Changing a minibinder against an ABC transporter substrate-binding protein

The target, an ABC transporter substrate-binding protein from Oceanospirillales, has this sequence: MAALASRYAGAEPVPVFYQVWDEPLMSVNDAHLIGQVVSICGGVNVFGDLARLVPRIDDESVLAADPEAIIAGGMGEENRHWLTHWEQYSSLTAVARGNLFFVPPSLIQRPTPRLLEGSRILCEKLEVARGRR

The starting design is a 66-residue helical minibinder: GVNEAVLELIFYVADNPKLSPATKQAIYKKFRQFIAAHPDDDSEESREAFRKFRKKILDFIKKALQ

Modelled complex:
Amino acid sequence: MAALASRYAGAEPVPVFYQVWDEPLMSVNDAHLIGQVVSICGGVNVFGDLARLVPRIDDESVLAADPEAIIAGGMGEENRHWLTHWEQYSSLTAVARGNLFFVPPSLIQRPTPRLLEGSRILCEKLEVARGRR
Amino acid sequence: GVNEAVLELIFYVADNPKLSPATKQAIYKKFRQFIAAHPDDDSEESREAFRKFRKKILDFIKKALQ
């Protein structure tokens, strides 16, 4: 994890919405392990300052935040459904640039040896987002 | 809050390779119902509701894997 943090310390910030559930819509704040991985990769969690660890949010809050990337990390194969939901909002920066990404939740949800692999995948997705600027 | 524990259980189900996609979908319906019916707070009522729900989910999984 330290090597990954060093690699991305100078990276340009990427505003990120990380989606963990669909109905009701849920995210994570910066205290959550997932939020910490987002920060290590040079992401800025658009809901990072919310008081709840796993806050409930709505579409309007995501639209107002206008994230550059949307990452879905829940229900395994079901997240394609989650990401297509956002395509109706063609003016969202993440949608306009095609920065709708999936990260397998099994790799990132717990502090296991697999966390490093999940973190690398998330960091690589943010590199893709940076490249689409 | 209760959503942290709920999310942990969702991840356990999602990552379980022994569960069929159909079984996972049935369980996800139960999660949507539970989350919609219960606030994300620190009350004993919410904690008790989650303990009962967690037991139902784990029993459902156990039966599905027999």

The site consists mostly of target loops. The binder's first helix lays L7 against the target's V20 and V54, and F11 against its I34, P105 and Q109. The target's W21 is surrounded by binder I10 and by Y28, F31, R32 and I35 of the second helix. The binder loop that follows meets the target's R52 and R56. All structures and binding effects described here, however believable, are computed predictions and have not been measured.

The first step changes the binder's loop with D40E, and predicted affinity is lower. D40 only grazes the target's R52, V54 and R56, whereas the longer glutamate forms a salt bridge with R52 and a hydrogen bond to the backbone of R56. These attractive-looking contacts do not explain the loss, and aspartate stays.

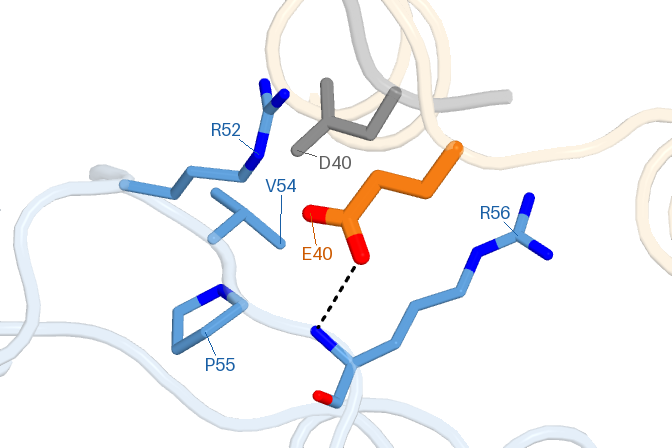
D40E beside target R52, V54 and R56, with the old side chain gray, the new one orange and target residues blue. These views use one predicted model apiece and draw its polar contacts as dashes; the text goes by what most predictions agree on, which may be fewer bonds.

R32L, in the second helix, is predicted to weaken binding greatly. The arginine lies against the target's W21 and E23 and forms a salt bridge with its D22. With leucine, the binder cannot be placed reliably. This acidic stretch probably needs both the reach and the positive charge of arginine, which is retained.

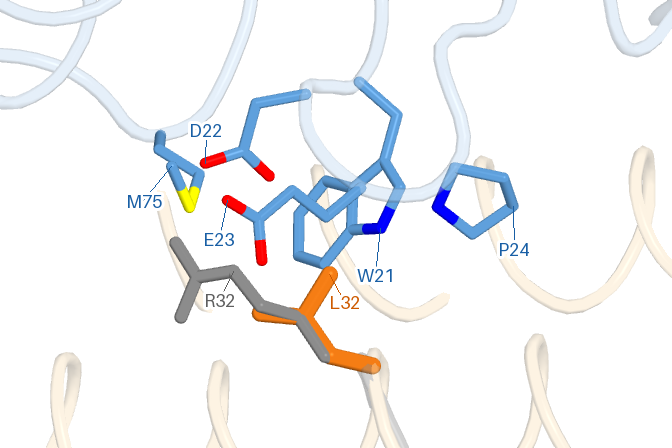
R32L, laid onto the earlier design's pose, near target W21, D22 and E23.

Q25E+Y28V, on the same helix, lowers predicted affinity. Binder Y28 spans the target's W21, M75 and E78, but valine reaches only M75. Position 25 loses its faint contact with target E78, and binder I35 leaves target M26. The missing ring or repulsion between the glutamates could be responsible, and neither change is kept.

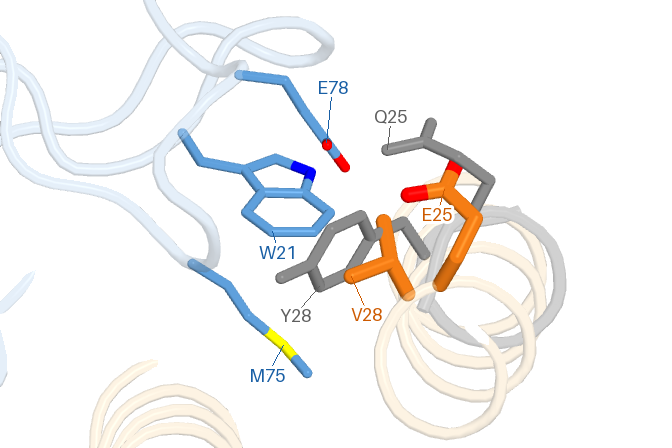
Q25E+Y28V with target W21, M75 and E78.

With F11V+Q25V+Y28Q, binding is predicted to weaken. Binder V11 gives up the target's I34 and picks up S106, V25 makes no lasting contact, and Q28 holds only M75. Binder F31 also leaves target W21, among other shifts. Removing aromatic rings may leave the site poorly filled, although no single change can be blamed. The starting design remains the best design so far.

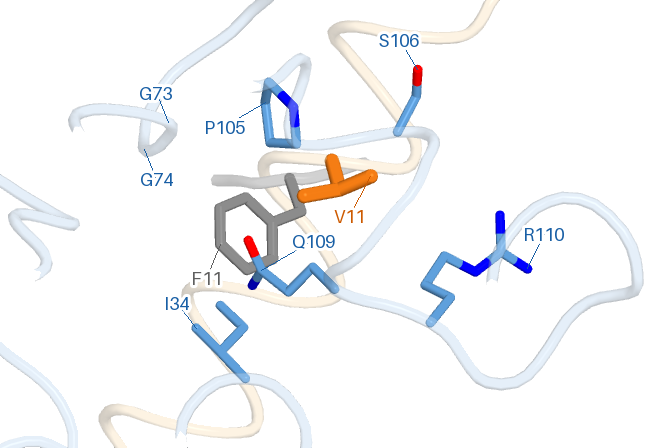
F11V with target I34, P105, S106 and Q109.

Predicted affinity is far lower for N3Y+Y12W+R32V. Beforehand, binder N3 hydrogen-bonds to the target's V54 backbone and R56, while Y12 just brushes target R110. Afterwards there is no dependable model of the complex. Losing R32 is a plausible cause, given R32L, but the bulkier residues at 3 and 12 may contribute. The set is dropped.

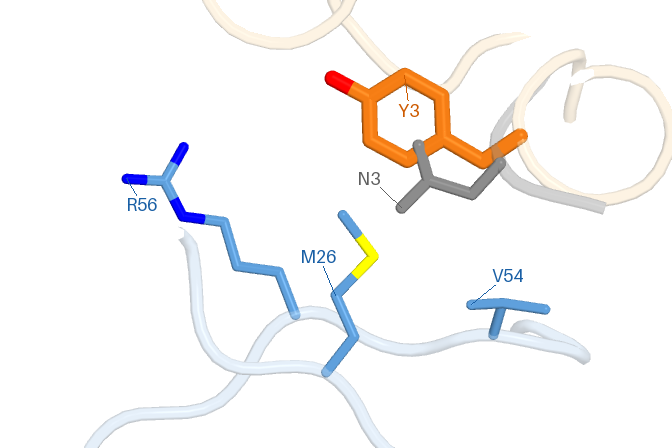
N3Y near target M26, V54 and R56.

F11W, in the first helix, is predicted to strengthen binding. Tryptophan keeps phenylalanine's contacts with the target's I34 and Q109 and trades P105 for H32. Elsewhere, binder D40 gains a backbone hydrogen bond with target R52, and binder D15 leaves target S106. The broader ring probably fills this partly polar patch better. This becomes the best design so far.

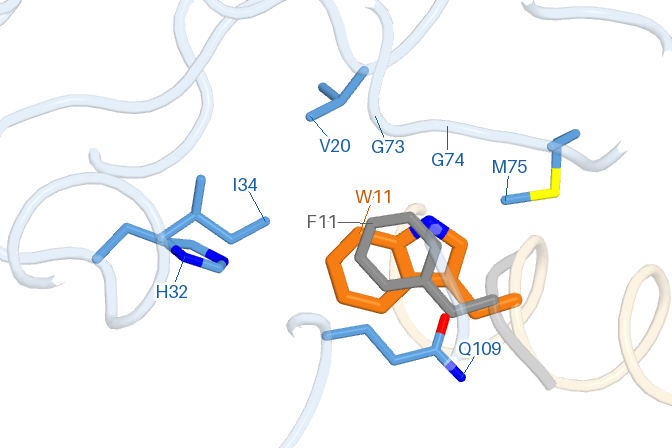
F11W among target H32, I34, G74 and Q109.

Q25K leaves predicted affinity about the same. In the best design so far, binder Q25 hydrogen-bonds to the target's E78. Lysine, despite its complementary charge, finds no stable partner. That hydrogen bond therefore seems to be worth little, and glutamine stays.

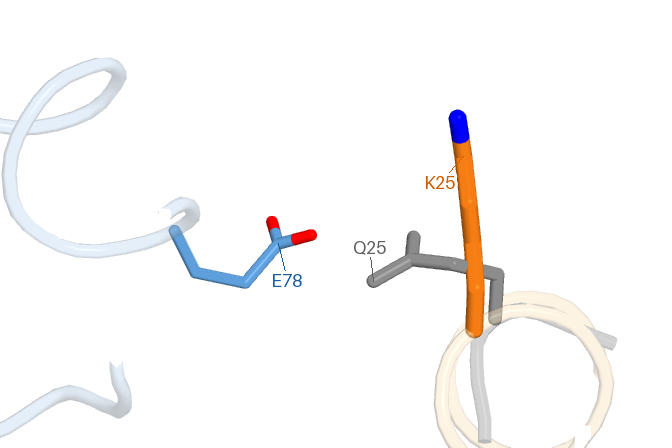
Q25K near target E78.

The next step, D15H+D40E, is predicted to weaken binding sharply. Binder D15 now hydrogen-bonds to the target's Q109, and D40 has its backbone bond with R52, but the variant settles into no trustworthy position. D40E alone was milder on the starting design, which suggests that D15H adds to the cost. Both aspartates are retained.

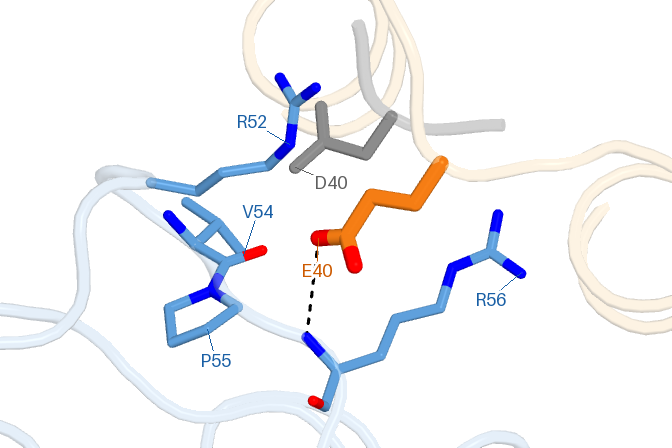
D40E near target R52, V54 and R56.

W11F+I61V gives a lower predicted affinity. Phenylalanine at 11 still meets the target's I34 and Q109 but loses H32, and binder R32 slips off target E23. Position 61, in the third helix, has no sustained target contact with either side chain. The result agrees with a preference for tryptophan at 11, though I61V could affect the binder's fold. Neither change is adopted.

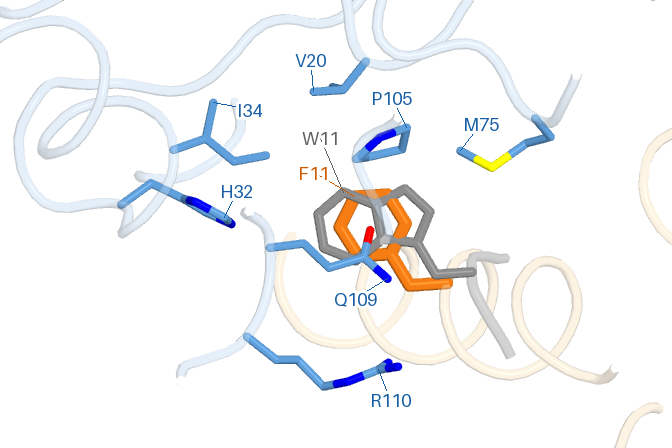
W11F with target H32, I34 and Q109.

For V2I+H38N, predicted affinity is higher. Neither position holds a consistent target contact just before or after this step, so the contacts do not explain the gain. Isoleucine favors a helix more than valine does, and asparagine often suits turns, so the effect might lie in the binder's own shape. Both changes enter the best design so far.

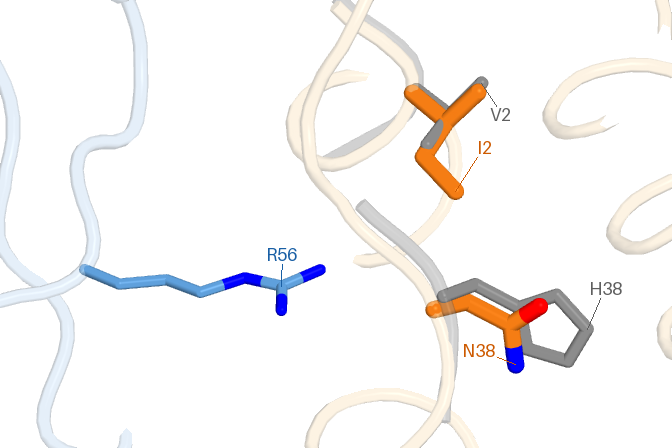
V2I+H38N, with target R56 drawn.

A14M, in the first helix, is predicted to weaken binding substantially. Alanine only skims the target's M75, while methionine rests against it. However, binder Y28 loses M75, Q25 loses its bond to target E78, and N3 loses its bond to the target's V54 backbone. The longer side chain appears to crowd its neighbors and shift the binder, so alanine stays.

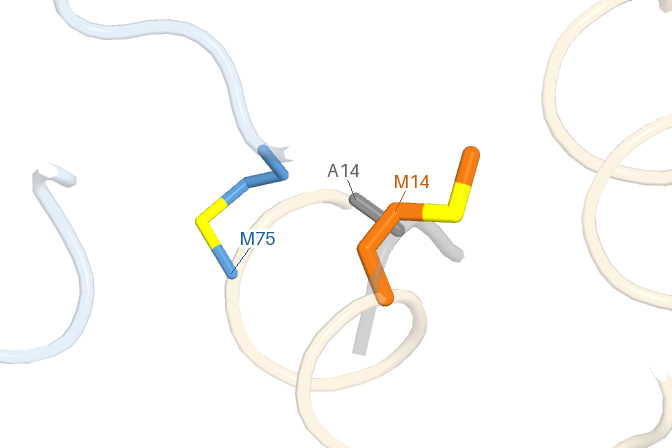
A14M beside target M75.

N3S+E4A+I35L raises predicted affinity. Binder S3 stays against the target's V54 and hydrogen-bonds to R56 instead of the V54 backbone. A4 contacts target V54, where E4 met L53. L35 keeps the contacts with target W21, P24 and M26 and the backbone bond with R56, and now also leans against R56, as does binder D40. Smaller residues and a differently branched one may allow a closer fit, but the credit cannot be divided. All three are carried forward.

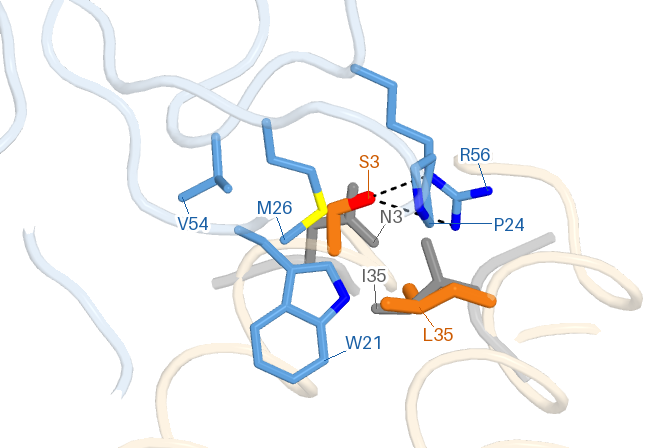
N3S and I35L with target W21, P24, M26, V54 and R56.

With Y12Q+L35F+D42W, predicted affinity falls steeply. Binder F35 no longer nestles against the target's R56, W42 gives up the salt bridge with target R52, and Q12 loses a marginal contact with target R110. Binder D15 also loses its hydrogen bond to target Q109 and its salt bridge with R110. Weakened pairing with arginines at both ends of the site is a likely contributor, and the set is discarded.

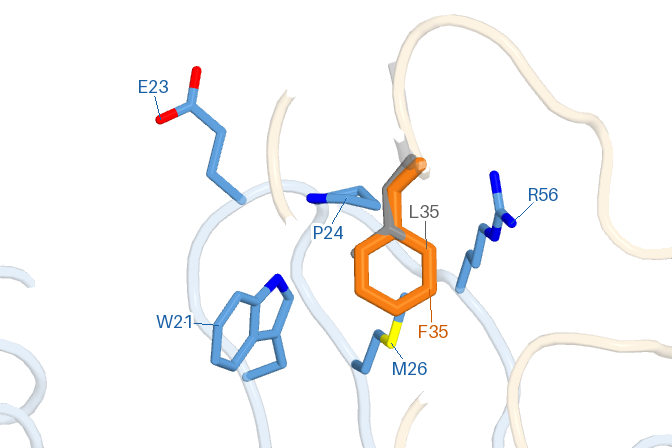
L35F with target W21, P24, M26 and R56.

D41N makes no appreciable difference to predicted affinity. Both side chains sit at the fringe of the target's R52, so this loop charge appears to matter little. The best design so far is unchanged.

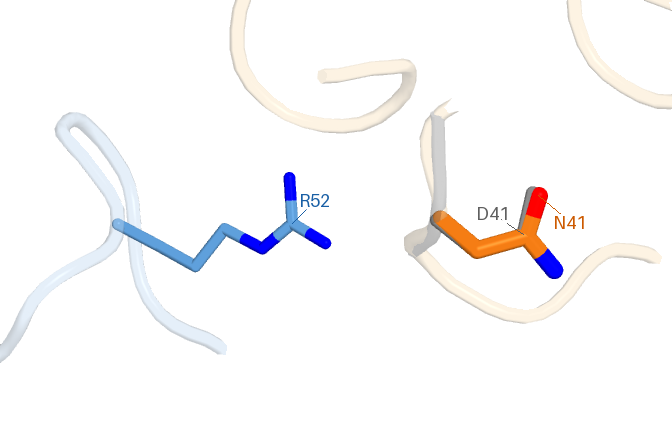
D41N near target R52.

D15H+F31P is predicted to weaken binding severely. Binder H15 touches the target's S106 in place of aspartate's bonds with Q109 and R110. P31 still meets target W21, but binder Y28, R32 and L35 lose target W21, E23 and R56, respectively. Proline lacks the backbone NH that a helix needs, so it may distort the second helix, on top of the lost charge at 15. Neither change is kept.

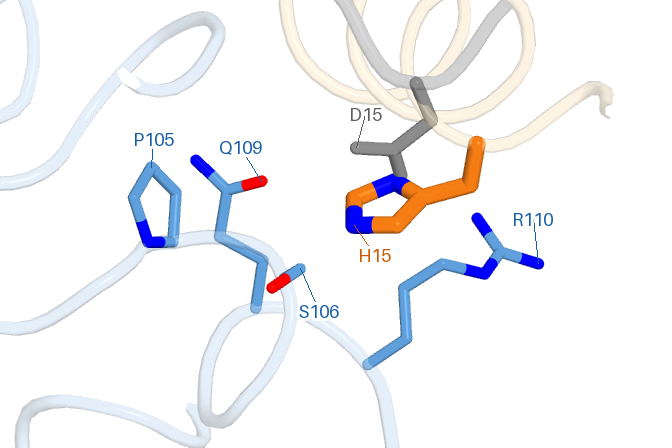
D15H with target S106, Q109 and R110.

Predicted affinity is much lower with L7T. Binder L7 fits against the target's V20 and V54, whereas the shorter, more polar threonine only grazes M26 and V54. Binder W11 picks up V20, and L35 loses side-chain contact with target R56. Threonine probably leaves this hydrophobic patch underfilled, so leucine stays.

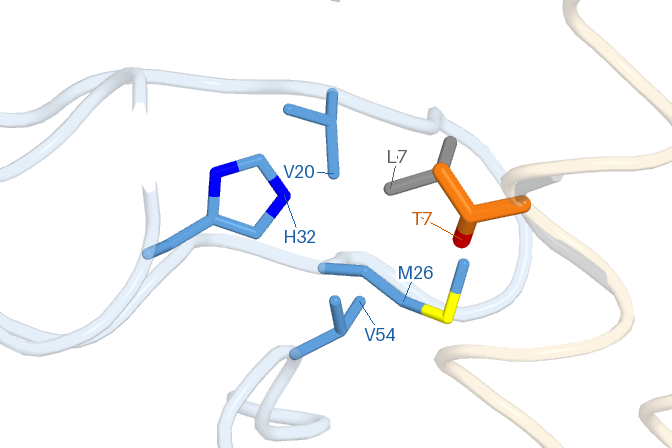
L7T with target V20, M26 and V54.

The best design overall carries V2I+N3S+E4A+F11W+I35L+H38N. Its predicted affinity is far higher than that of the start, and its interface is modelled with confidence. In this model, binder W11 also hydrogen-bonds to the backbone of target G74, and binder N38 makes a backbone hydrogen bond with target R56. Its sequence is: GISAAVLELIWYVADNPKLSPATKQAIYKKFRQFLAANPDDDSEESREAFRKFRKKILDFIKKALQ

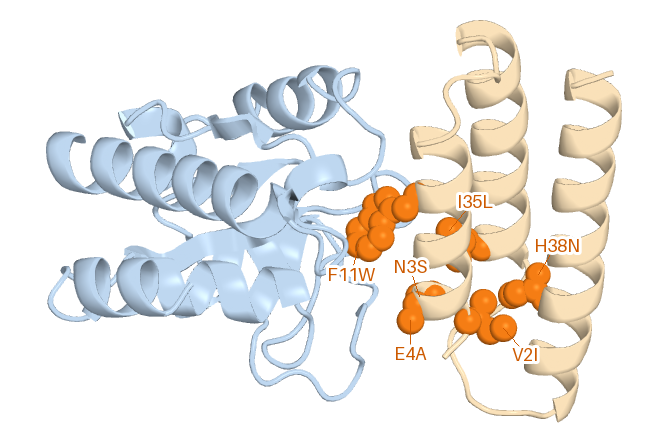
The final complex, with the target pale blue, the binder pale orange and side chains that differ from the start as orange spheres.

The predictions favor a hydrophobic center bordered by matched charges. Single changes give the clearest evidence, supporting leucine at binder position 7 against the target's V20 and V54, tryptophan at 11 against its H32 and I34, a small residue at 14 beside its M75, and arginine at 32 by its W21 and D22. Grouped changes suggest keeping aromatic residues at 28 and 31 and leucine at 35 around target W21, small residues at 3 and 4 by target V54, and aspartates at 15 and 42 facing target R110 and R52. Aspartate is preferred to glutamate at 40, while 25 and 41 tolerate Q25K and D41N.

The predictions argue against shortening L7, enlarging A14, removing the charge at 32 and, less certainly, putting proline in the second helix. They also caution against choosing a change for its new contacts alone, since D40E and A14M both add contacts and lower predicted affinity.